Substitutions in an antibody Fv against a Neobacillus protein

The target is a carboxymuconolactone decarboxylase family protein from Neobacillus.

Target sequence: MQQKTTKDWRDTIKEYDPEMDEKLFNYIGHILARESEIPRKYKELLLVATSSAMRNLSSLESHAQGALNHGATKKEIYEAISLASLSAGVPAFIEGLKVLEQLK

Starting Fv, numbered sequentially along each chain: VH: EVQLVESGGGLVRPGRSLRLSCTVSGFTLSSYPMSWVRQAPGKGLEWISFIGITKKGGTKEYAASVKGRFTISRDDSKNIAYLQMNSLKTEDTAVYYCTRDLPYYIWGEYFPNLEVWGQGTTVTVSS VL: DIQMTQSPSSLSASVGDRVTITCRTSQDVSYFLAWYQQKPGKAPKLLIFDTSSLHTGVPSRFSGSGSGTVFTLTISSLQPEDFAAYYCQQNFSRRLTFGQGTRLEIK

A model of the two together, with the target as the first chain:
């Protein structure tokens, strides 16, 4: 049994505005992938914290994986999630822990 | 130990089909996007297909050289990825590798980096 | 598709040399470029991703730099185990492409 895939948001952008697709991915490269003052590991951990505060668990999972790819530990990811409690309350932190528990 | 083992290669006549399998061990397949890459004898690397994580939509992509003829799939419960190759041509002769890709995405879009490779299986297409 | 051209196509060098391999792309790929090493008869190995990020276990003598359309892989002090083929690969586009490869041979 195989689930149907949904149309990707990038496909929608490319259909209506292919120039925007190029600009958007260069923007991501410029902010996130470019070597800069904040090392990539910490950029990813910051995005874990902000994603947790926003209750965006999909984004949290993405950036937790990015952090792991750049040498972060699960303990560092836990700490990034815990910081969300100071800005968005304990429930944001508790929900973020569900993502951490499912990371490999 | 993380391992990927390709199987299903062999000698086949043009126009026929083969199904390659990539059996993984030491990790949970469902957590990773996967790719197939081929290398013709004495030639460089050619990426041919990608499949994303099923939970994240299972996006599939193909190189122009194989689109419409090849189909990538995955069976996460069995820890096997597949490449169905139809309408084989002599230029499809190559060693075929499967890869476990780094699981990284922004807003559901993948940026595949081919982290772990199998040892390859040889496909020879000749008459 | 995005064409990737490596230079040189082959190179002879001695142990201890500094080696630089260049990858040029047919369009801007931002920082979305990886480098792979392949020894004869073996599967490729990821060295560097996102232009300059070393993959786990890769020796620090390997480094990457560049952006946009021109990228370099540098080996600061060549070791005997570094004689191999090297490939760049972009993942800016969903249709990934590799460079044609650079063979690094012992002089």
């Amino acid at each position: 049994m195989q689930q149907k895939t949904t149309k990707d948001w990038r496909d929608t952008i490319k259909e209506y505005d292919p120039e925007m697709d190029e600009k958007l991915f260069n923007y991501i490269g410029h902010i996130l992938a470019r070597e800069s003052e904040i090392p990539r590991k910490y950029k990813e951990l910051l995005l874990v914290a902000t994603s947790s505060a926003m209750r965006n668990l999909s984004s949290l999972e993405s950036h937790a994986q990015g952090a792991l790819n750049h040498g972060a530990t699960k303990k560092e990811i836990y700490e990034a999630i815990s910081l969300a409690s100071l800005s968005a309350g304990v429930p944001a932190f508790i929900e973020g822990l569900k993502v951490l528990e499912q990371l490999k | 130990e993380v391992q990927l083992v390709e199987s299903g290669g062999g000698l086949v006549r043009p126009g026929r089909s083969l199904r390659l399998s990539c059996t993984v061990s030491g990790f949970t397949l469902s957590s990773y996007p996967m790719s197939w890459v081929r290398q013709a004898p004495g030639k460089g690397l050619e990426w041919i297909s990608f499949i994303g994580i099923t939970k994240k939509g299972g996006t599939k992509e193909y190189a122009a050289s194989v689109k419409g003829r090849f189909t990538i799939s995955r069976d996460d419960s069995k820890n096997i990825a597949y490449l169905q190759m139809n309408s084989l041509k002599t230029e499809d002769t190559a060693v075929y590798y499967c890869t476990r890709d780094l699981p990284y995405y922004i807003w559901g879009e993948y940026f595949p980096n081919l982290e772990v490779w199998g040892q390859g299986t040889t496909v020879t297409v000749s008459s | 598709d995005i064409q990737m051209t490596q230079s040189p196509s082959s190179l002879s060098a001695s142990v201890g040399d500094r080696v630089t391999i260049t990858c040029r792309t047919s369009q801007d790929v931002s920082y979305f470029l990886a480098w792979y090493q392949q020894k004869p008869g073996k599967a490729p190995k990821l060295l560097i991703f996102d232009t300059s990020s070393l993959h786990t276990g890769v020796p620090s003598r390997f480094s990457g730099s560049g952006s946009g359309t021109v990228f370099t892989l540098t080996i600061s002090s060549l070791q005997p185990e570094d004689f191999a083929a090297y490939y760049c690969q972009q993942n800016f586009s969903r249709r990934l492409t590799f460079g044609q490869g650079t063979r690094l041979e012992i002089k």

All structures and binding changes here are a computational model's predictions, not observations.

Problem 1. With the starting design as the reference, is VH G57Q + VL D50E predicted to strengthen, weaken or preserve binding?

Solution. It preserves it, by this estimate, and the reference stands. In CDR-L2, glutamate keeps the salt bridge that VL D50 makes with target R40, so the longer acid appears tolerated. VH G57 in CDR-H2 only grazes target T5, and glutamine finds no lasting partner.

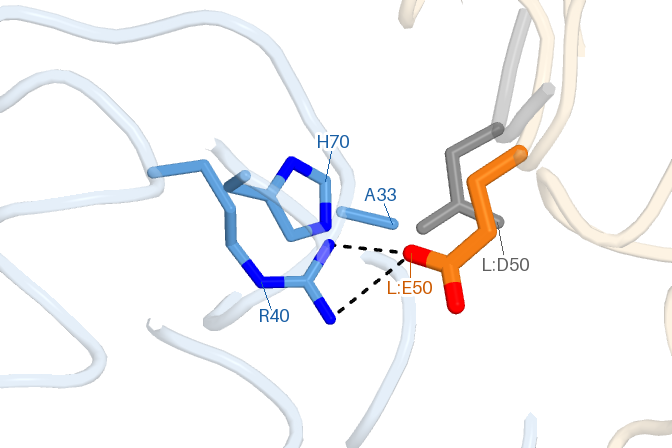
VL D50E with target A33, R40 and H70, showing the old side chain in gray, the new in orange and target residues in blue. These views use one predicted model apiece and draw its polar contacts as dashes; some don't hold up in repeat predictions, and the text doesn't count them.

Problem 2. Is VH Y104R + VH E109H a predicted improvement over the reference?

Solution. No, it is on par and is not kept. In CDR-H3, VH Y104 hydrogen-bonds to target E44 and rests against G66, whereas arginine brings positive charge near target R40. VH E109 pairs with target R10 but lies near the like-charged D8; histidine hydrogen-bonds to both and adds contact with target W9. A loss and a gain may cancel.

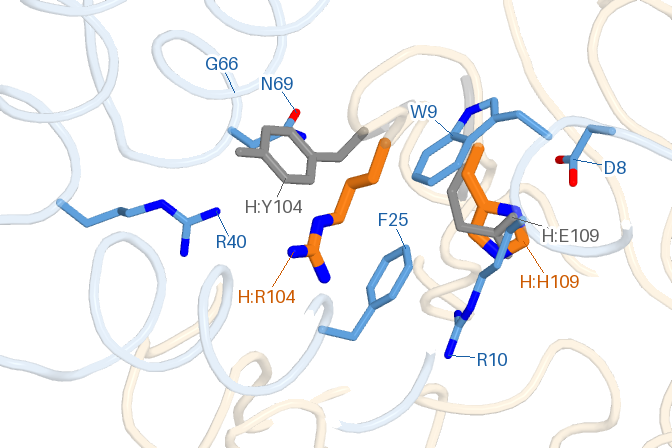
VH Y104R and VH E109H with target D8, W9, R10, F25, R40, G66 and N69.

Problem 3. How does VH K56H + VH L114M stack up against the reference on predicted binding?

Solution. Ahead of it, so this variant becomes the reference. VH position 56 in CDR-H2 trades a salt bridge with target E61 for a hydrogen bond. That acid also gains a salt bridge from VH K55 and a hydrogen bond from VH Y105. VH position 114 in CDR-H3 has no stable target contact either way. The richer network is a plausible cause, though neither substitution is tested alone.

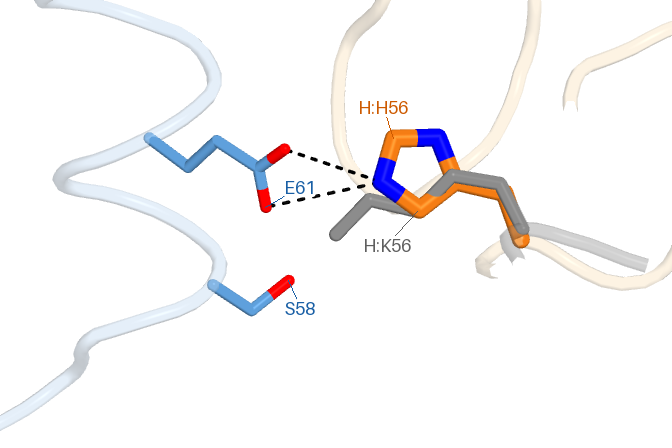
VH K56H with target S58 and E61.

Problem 4. Does the model expect VH Y105K + VL D50M to strengthen, weaken or preserve binding?

Solution. It weakens it, by this estimate, and is dropped. VH Y105 in CDR-H3 lies along target E61, S62 and Q65 and hydrogen-bonds to E61. Lysine retains only the backbone hydrogen bond to target S62. Methionine at VL position 50 gives up the bridge to target R40 for glancing contact. Either loss could be responsible.

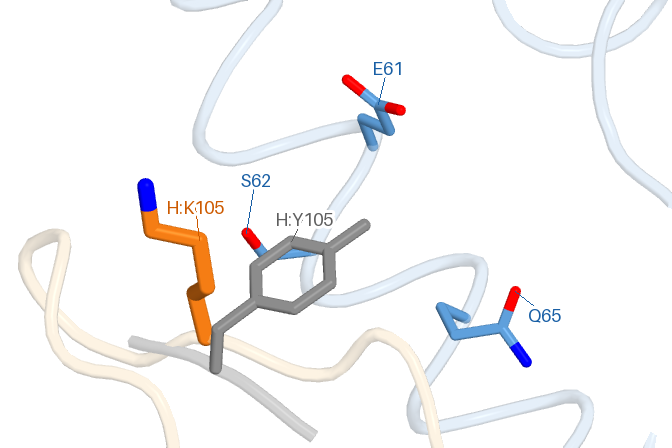
VH Y105K with target E61, S62 and Q65.

Problem 5. Is VH Y105L + VL F49D expected to bind better than the reference?

Solution. No, it is a predicted step backward, and the reference stays. Leucine, lacking tyrosine's flat ring and hydroxyl, only brushes target S62. In the framework, VL F49 sits against target N69 and H70, while aspartate makes no lasting contact. Lost aromatic packing probably matters, but the blame cannot be divided.

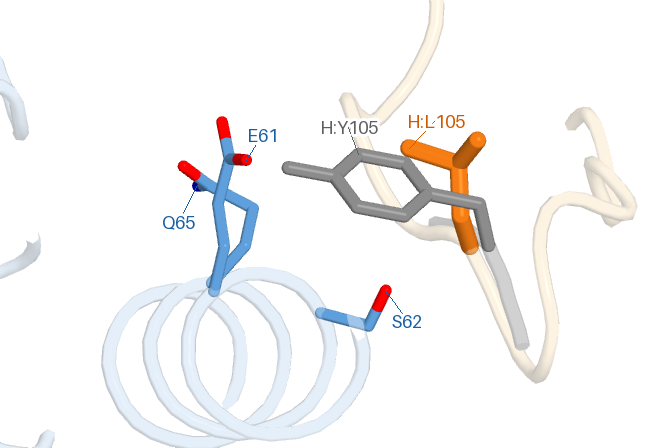
VH Y105L with target E61, S62 and Q65.

Problem 6. Where does VH S31D stand against the reference on computed binding?

Solution. Roughly level, and it is not adopted. VH S31 in CDR-H1 rests against K104, the target's last residue. Aspartate could in principle pair with this lysine but hardly reaches it. Elsewhere, VH Y62 gains contact with target Q3.

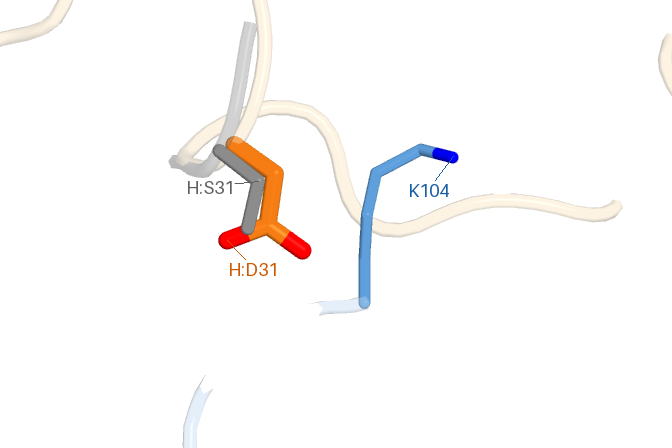
VH S31D with target K104.

Problem 7. What is the best estimate for VH I106Y: stronger, weaker or preserved binding?

Solution. Preserved, by this estimate, so the reference is unchanged. VH I106 in CDR-H3 meets the hydrophobic target residues I28 and L32. Tyrosine leaves I28, keeps L32, reaches target S62 and H63, and hydrogen-bonds to target R40 and E44. These polar bonds may only repay the lost packing and the cost of shedding water.

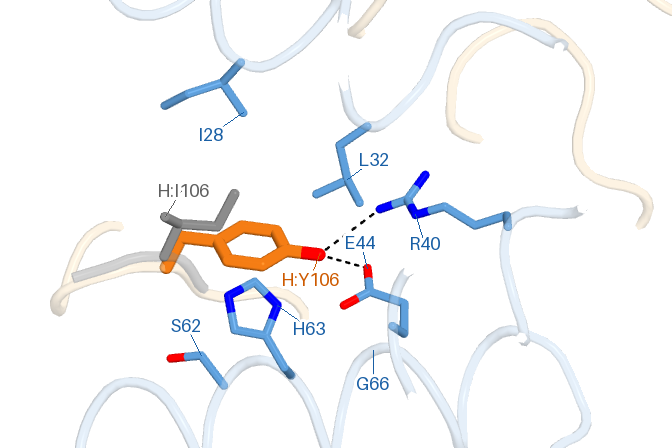
VH I106Y with target I28, L32, R40, E44, S62, H63 and G66.

Problem 8. Does VL D28N + VL D50W improve on the reference's predicted binding?

Solution. No, it is on par and is set aside. Asparagine at VL position 28 in CDR-L1 removes a like charge near target E22 but makes little contact. Tryptophan replaces the VL D50 salt bridge with packing against target I28, A33 and R40. The bridge thus seems dispensable in this pairing, perhaps because a broad ring compensates.

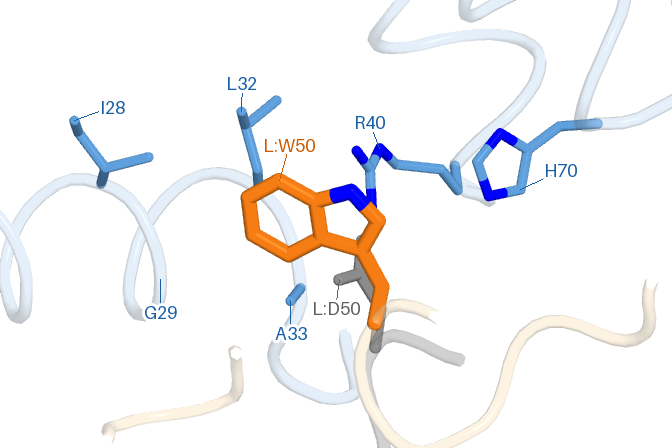
VL D50W with target I28, G29, L32, A33, R40 and H70.

Problem 9. How does VH E109F compare with the reference on modelled binding?

Solution. Ahead of it, and it becomes the reference. Phenylalanine forfeits the salt bridge to target R10 but keeps contact with R10 and F25, and no longer puts an acid beside target D8. Relieved repulsion and a ring suited to arginine and aromatic neighbors probably outweigh the bridge. Histidine also removed the acid in trial 2, where the accompanying substitution may have masked a benefit.

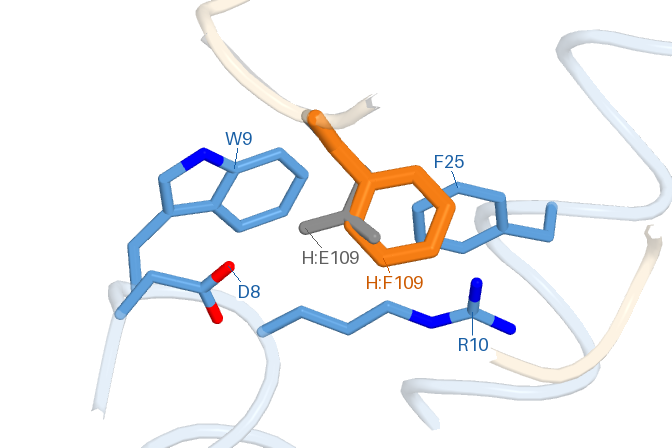
VH E109F with target D8, W9, R10 and F25.

Problem 10. Is VH L102N expected to strengthen, weaken or preserve binding?

Solution. It weakens it, by this estimate, and is discarded. VH L102 in CDR-H3 leans on target N69, and asparagine hydrogen-bonds to that residue instead. Meanwhile VH H56 loses its bond to target E61, and VL D50 its contact with target A33. Leucine's nonpolar bulk may seat the Fv better than the new bond can.

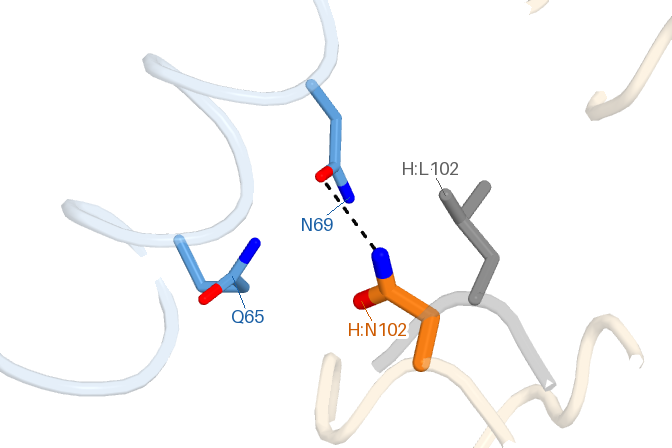
VH L102N with target Q65 and N69.

Problem 11. Is VH S31Q an improvement over the reference, according to the prediction?

Solution. No, it is a step backward, so serine stays. Glutamine reduces the contact with target K104 to a graze. Aspartate did likewise without a predicted penalty, so this contact alone does not explain the result.

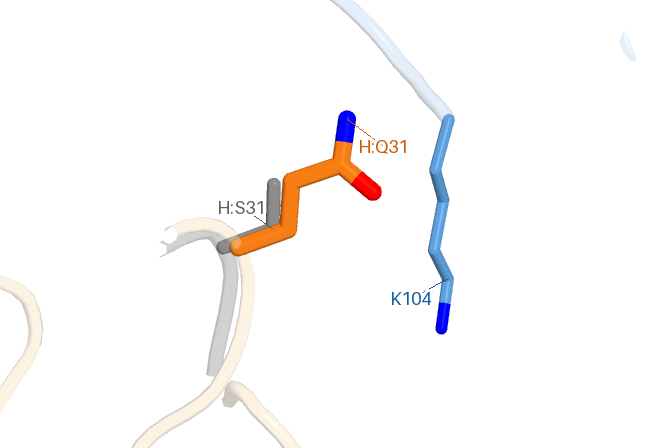
VH S31Q with target K104.

Problem 12. How does VH F111I + VL R95P fare against the reference on predicted binding?

Solution. Ahead of it, making this the new reference. Isoleucine at VH position 111 in CDR-H3 still meets target F25, and VL position 95 in CDR-L3 has no stable target contact before or after. Elsewhere, VH T59 gains a hydrogen bond to target T6 and VH E61 a salt bridge to target K4, while VL R94 loses its bridge to target D11. Altered loop shape may help the Fv engage the target's N-terminal tail, but neither substitution can take sole credit.

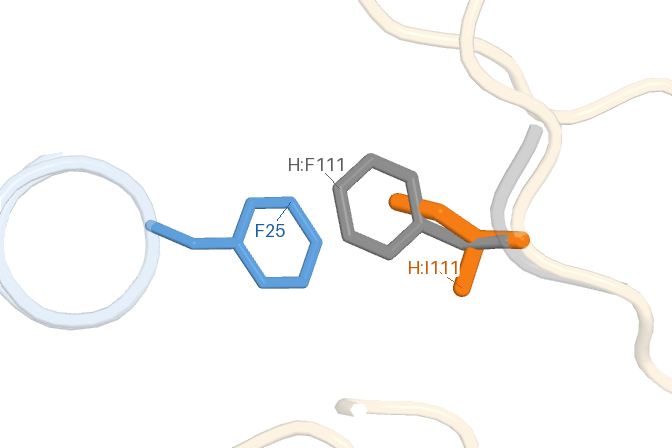
VH F111I with target F25.

Problem 13. By the model's estimate, does VH Y32E + VL F32L strengthen, weaken or preserve binding?

Solution. It weakens it greatly, and the reference holds. VL F32 in CDR-L1 covers target F25, G29 and A33, whereas leucine reaches only F25. VH F109 and VH I111 also lose target F25. In CDR-H1, glutamate at VH position 32 touches target K104, where tyrosine had no lasting contact. Disrupted packing around target F25 is a likely cause, though the glutamate may contribute.

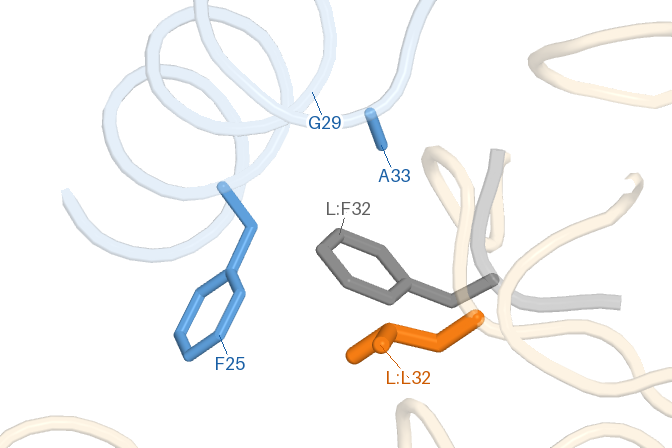
VL F32L with target F25, G29 and A33.

Problem 14. Is VH K55H + VL D50L predicted to improve on the reference?

Solution. No, it is a large step backward and is not kept. VH K55 in CDR-H2 forms a salt bridge with target E61 and a hydrogen bond with target Q102; histidine offers only a hydrogen bond to E61. Leucine loses the VL D50 bridge to target R40 without tryptophan's compensating packing. The Fv moves on the target, and its contacts with target K4 and T6 lapse. Losing these charged anchors together may explain the drop.

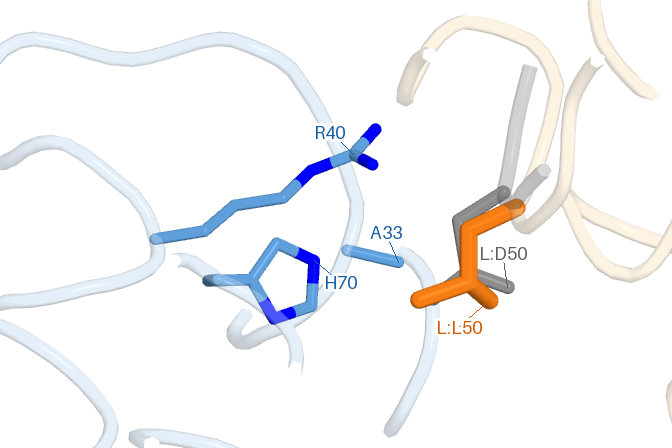
VL D50L with target A33, R40 and H70.

Problem 15. How does VH Y105G + VL Y31R measure up to the reference on computed binding?

Solution. Far behind it, so the reference remains. Glycine strips away the VH Y105 side chain, leaving faint contact with target S62. VL Y31 in CDR-L1 spans target G29, H30, A33 and R34; arginine hydrogen-bonds to the A33 backbone but loses G29 and H30. Contacts with target K4 and T6 also go, and new salt bridges from VL R94 to target D8 and D11 apparently cannot compensate.

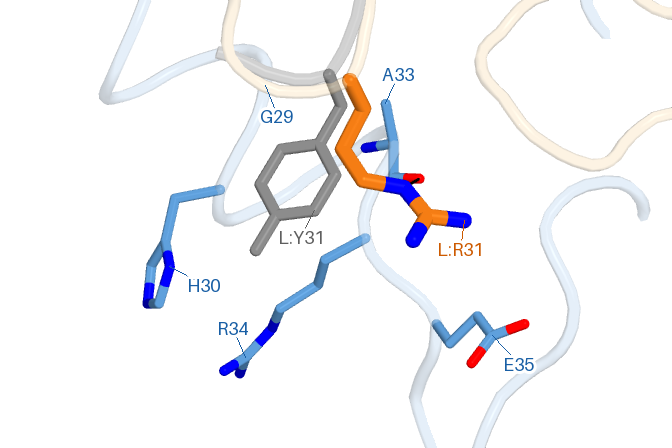
VL Y31R with target G29, H30, A33, R34 and E35.

The best design overall comes from trial 12 and carries VH K56H + VH E109F + VH F111I + VH L114M + VL R95P. It is predicted to bind far better than the starting design, with a confidently modelled interface.

Final Fv: VH: EVQLVESGGGLVRPGRSLRLSCTVSGFTLSSYPMSWVRQAPGKGLEWISFIGITKHGGTKEYAASVKGRFTISRDDSKNIAYLQMNSLKTEDTAVYYCTRDLPYYIWGFYIPNMEVWGQGTTVTVSS VL: DIQMTQSPSSLSASVGDRVTITCRTSQDVSYFLAWYQQKPGKAPKLLIFDTSSLHTGVPSRFSGSGSGTVFTLTISSLQPEDFAAYYCQQNFSRPLTFGQGTRLEIK

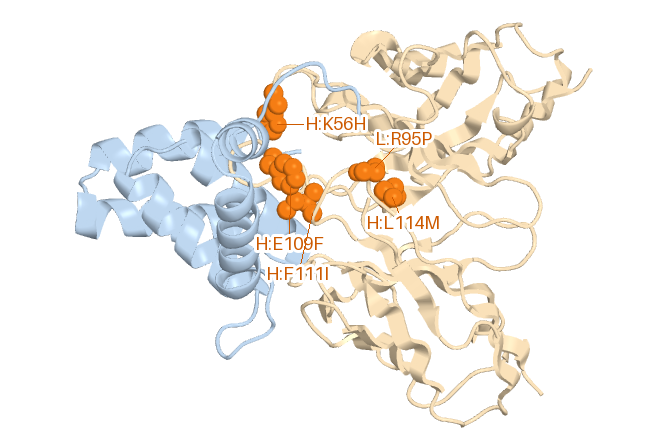
The final complex, with the target in pale blue, the binder in pale orange and side chains that differ from the start as orange spheres.

Against this target, the predictions favor broad packing along the helix bearing target F25, I28, G29 and A33. Aromatic VH W107, VH F109, VL Y31, VL F32 and VL F92 supply it, together with isoleucines at VH positions 106 and 111. Tyrosine is also tolerated at VH position 106. Beside target D8 and R10, phenylalanine at VH position 109 is preferred to an acid.

On the helix bearing target E61 and N69, the predictions favor hydrogen-bond donors around E61 (VH K55, H56 and Y105) and nonpolar VH L102 against N69. Facing target R40, VL position 50 accepts an acid or, in the pairing tried, tryptophan. VH T59 through Y62 hold the target's N-terminal tail with polar contacts.

The changes to avoid, on these predictions, are asparagine at VH position 102 and glutamine at VH position 31. Evidence from paired substitutions also argues against replacing VH Y105 or K55, removing the rings of VL Y31, F32 or F49, and placing leucine or methionine at VL position 50.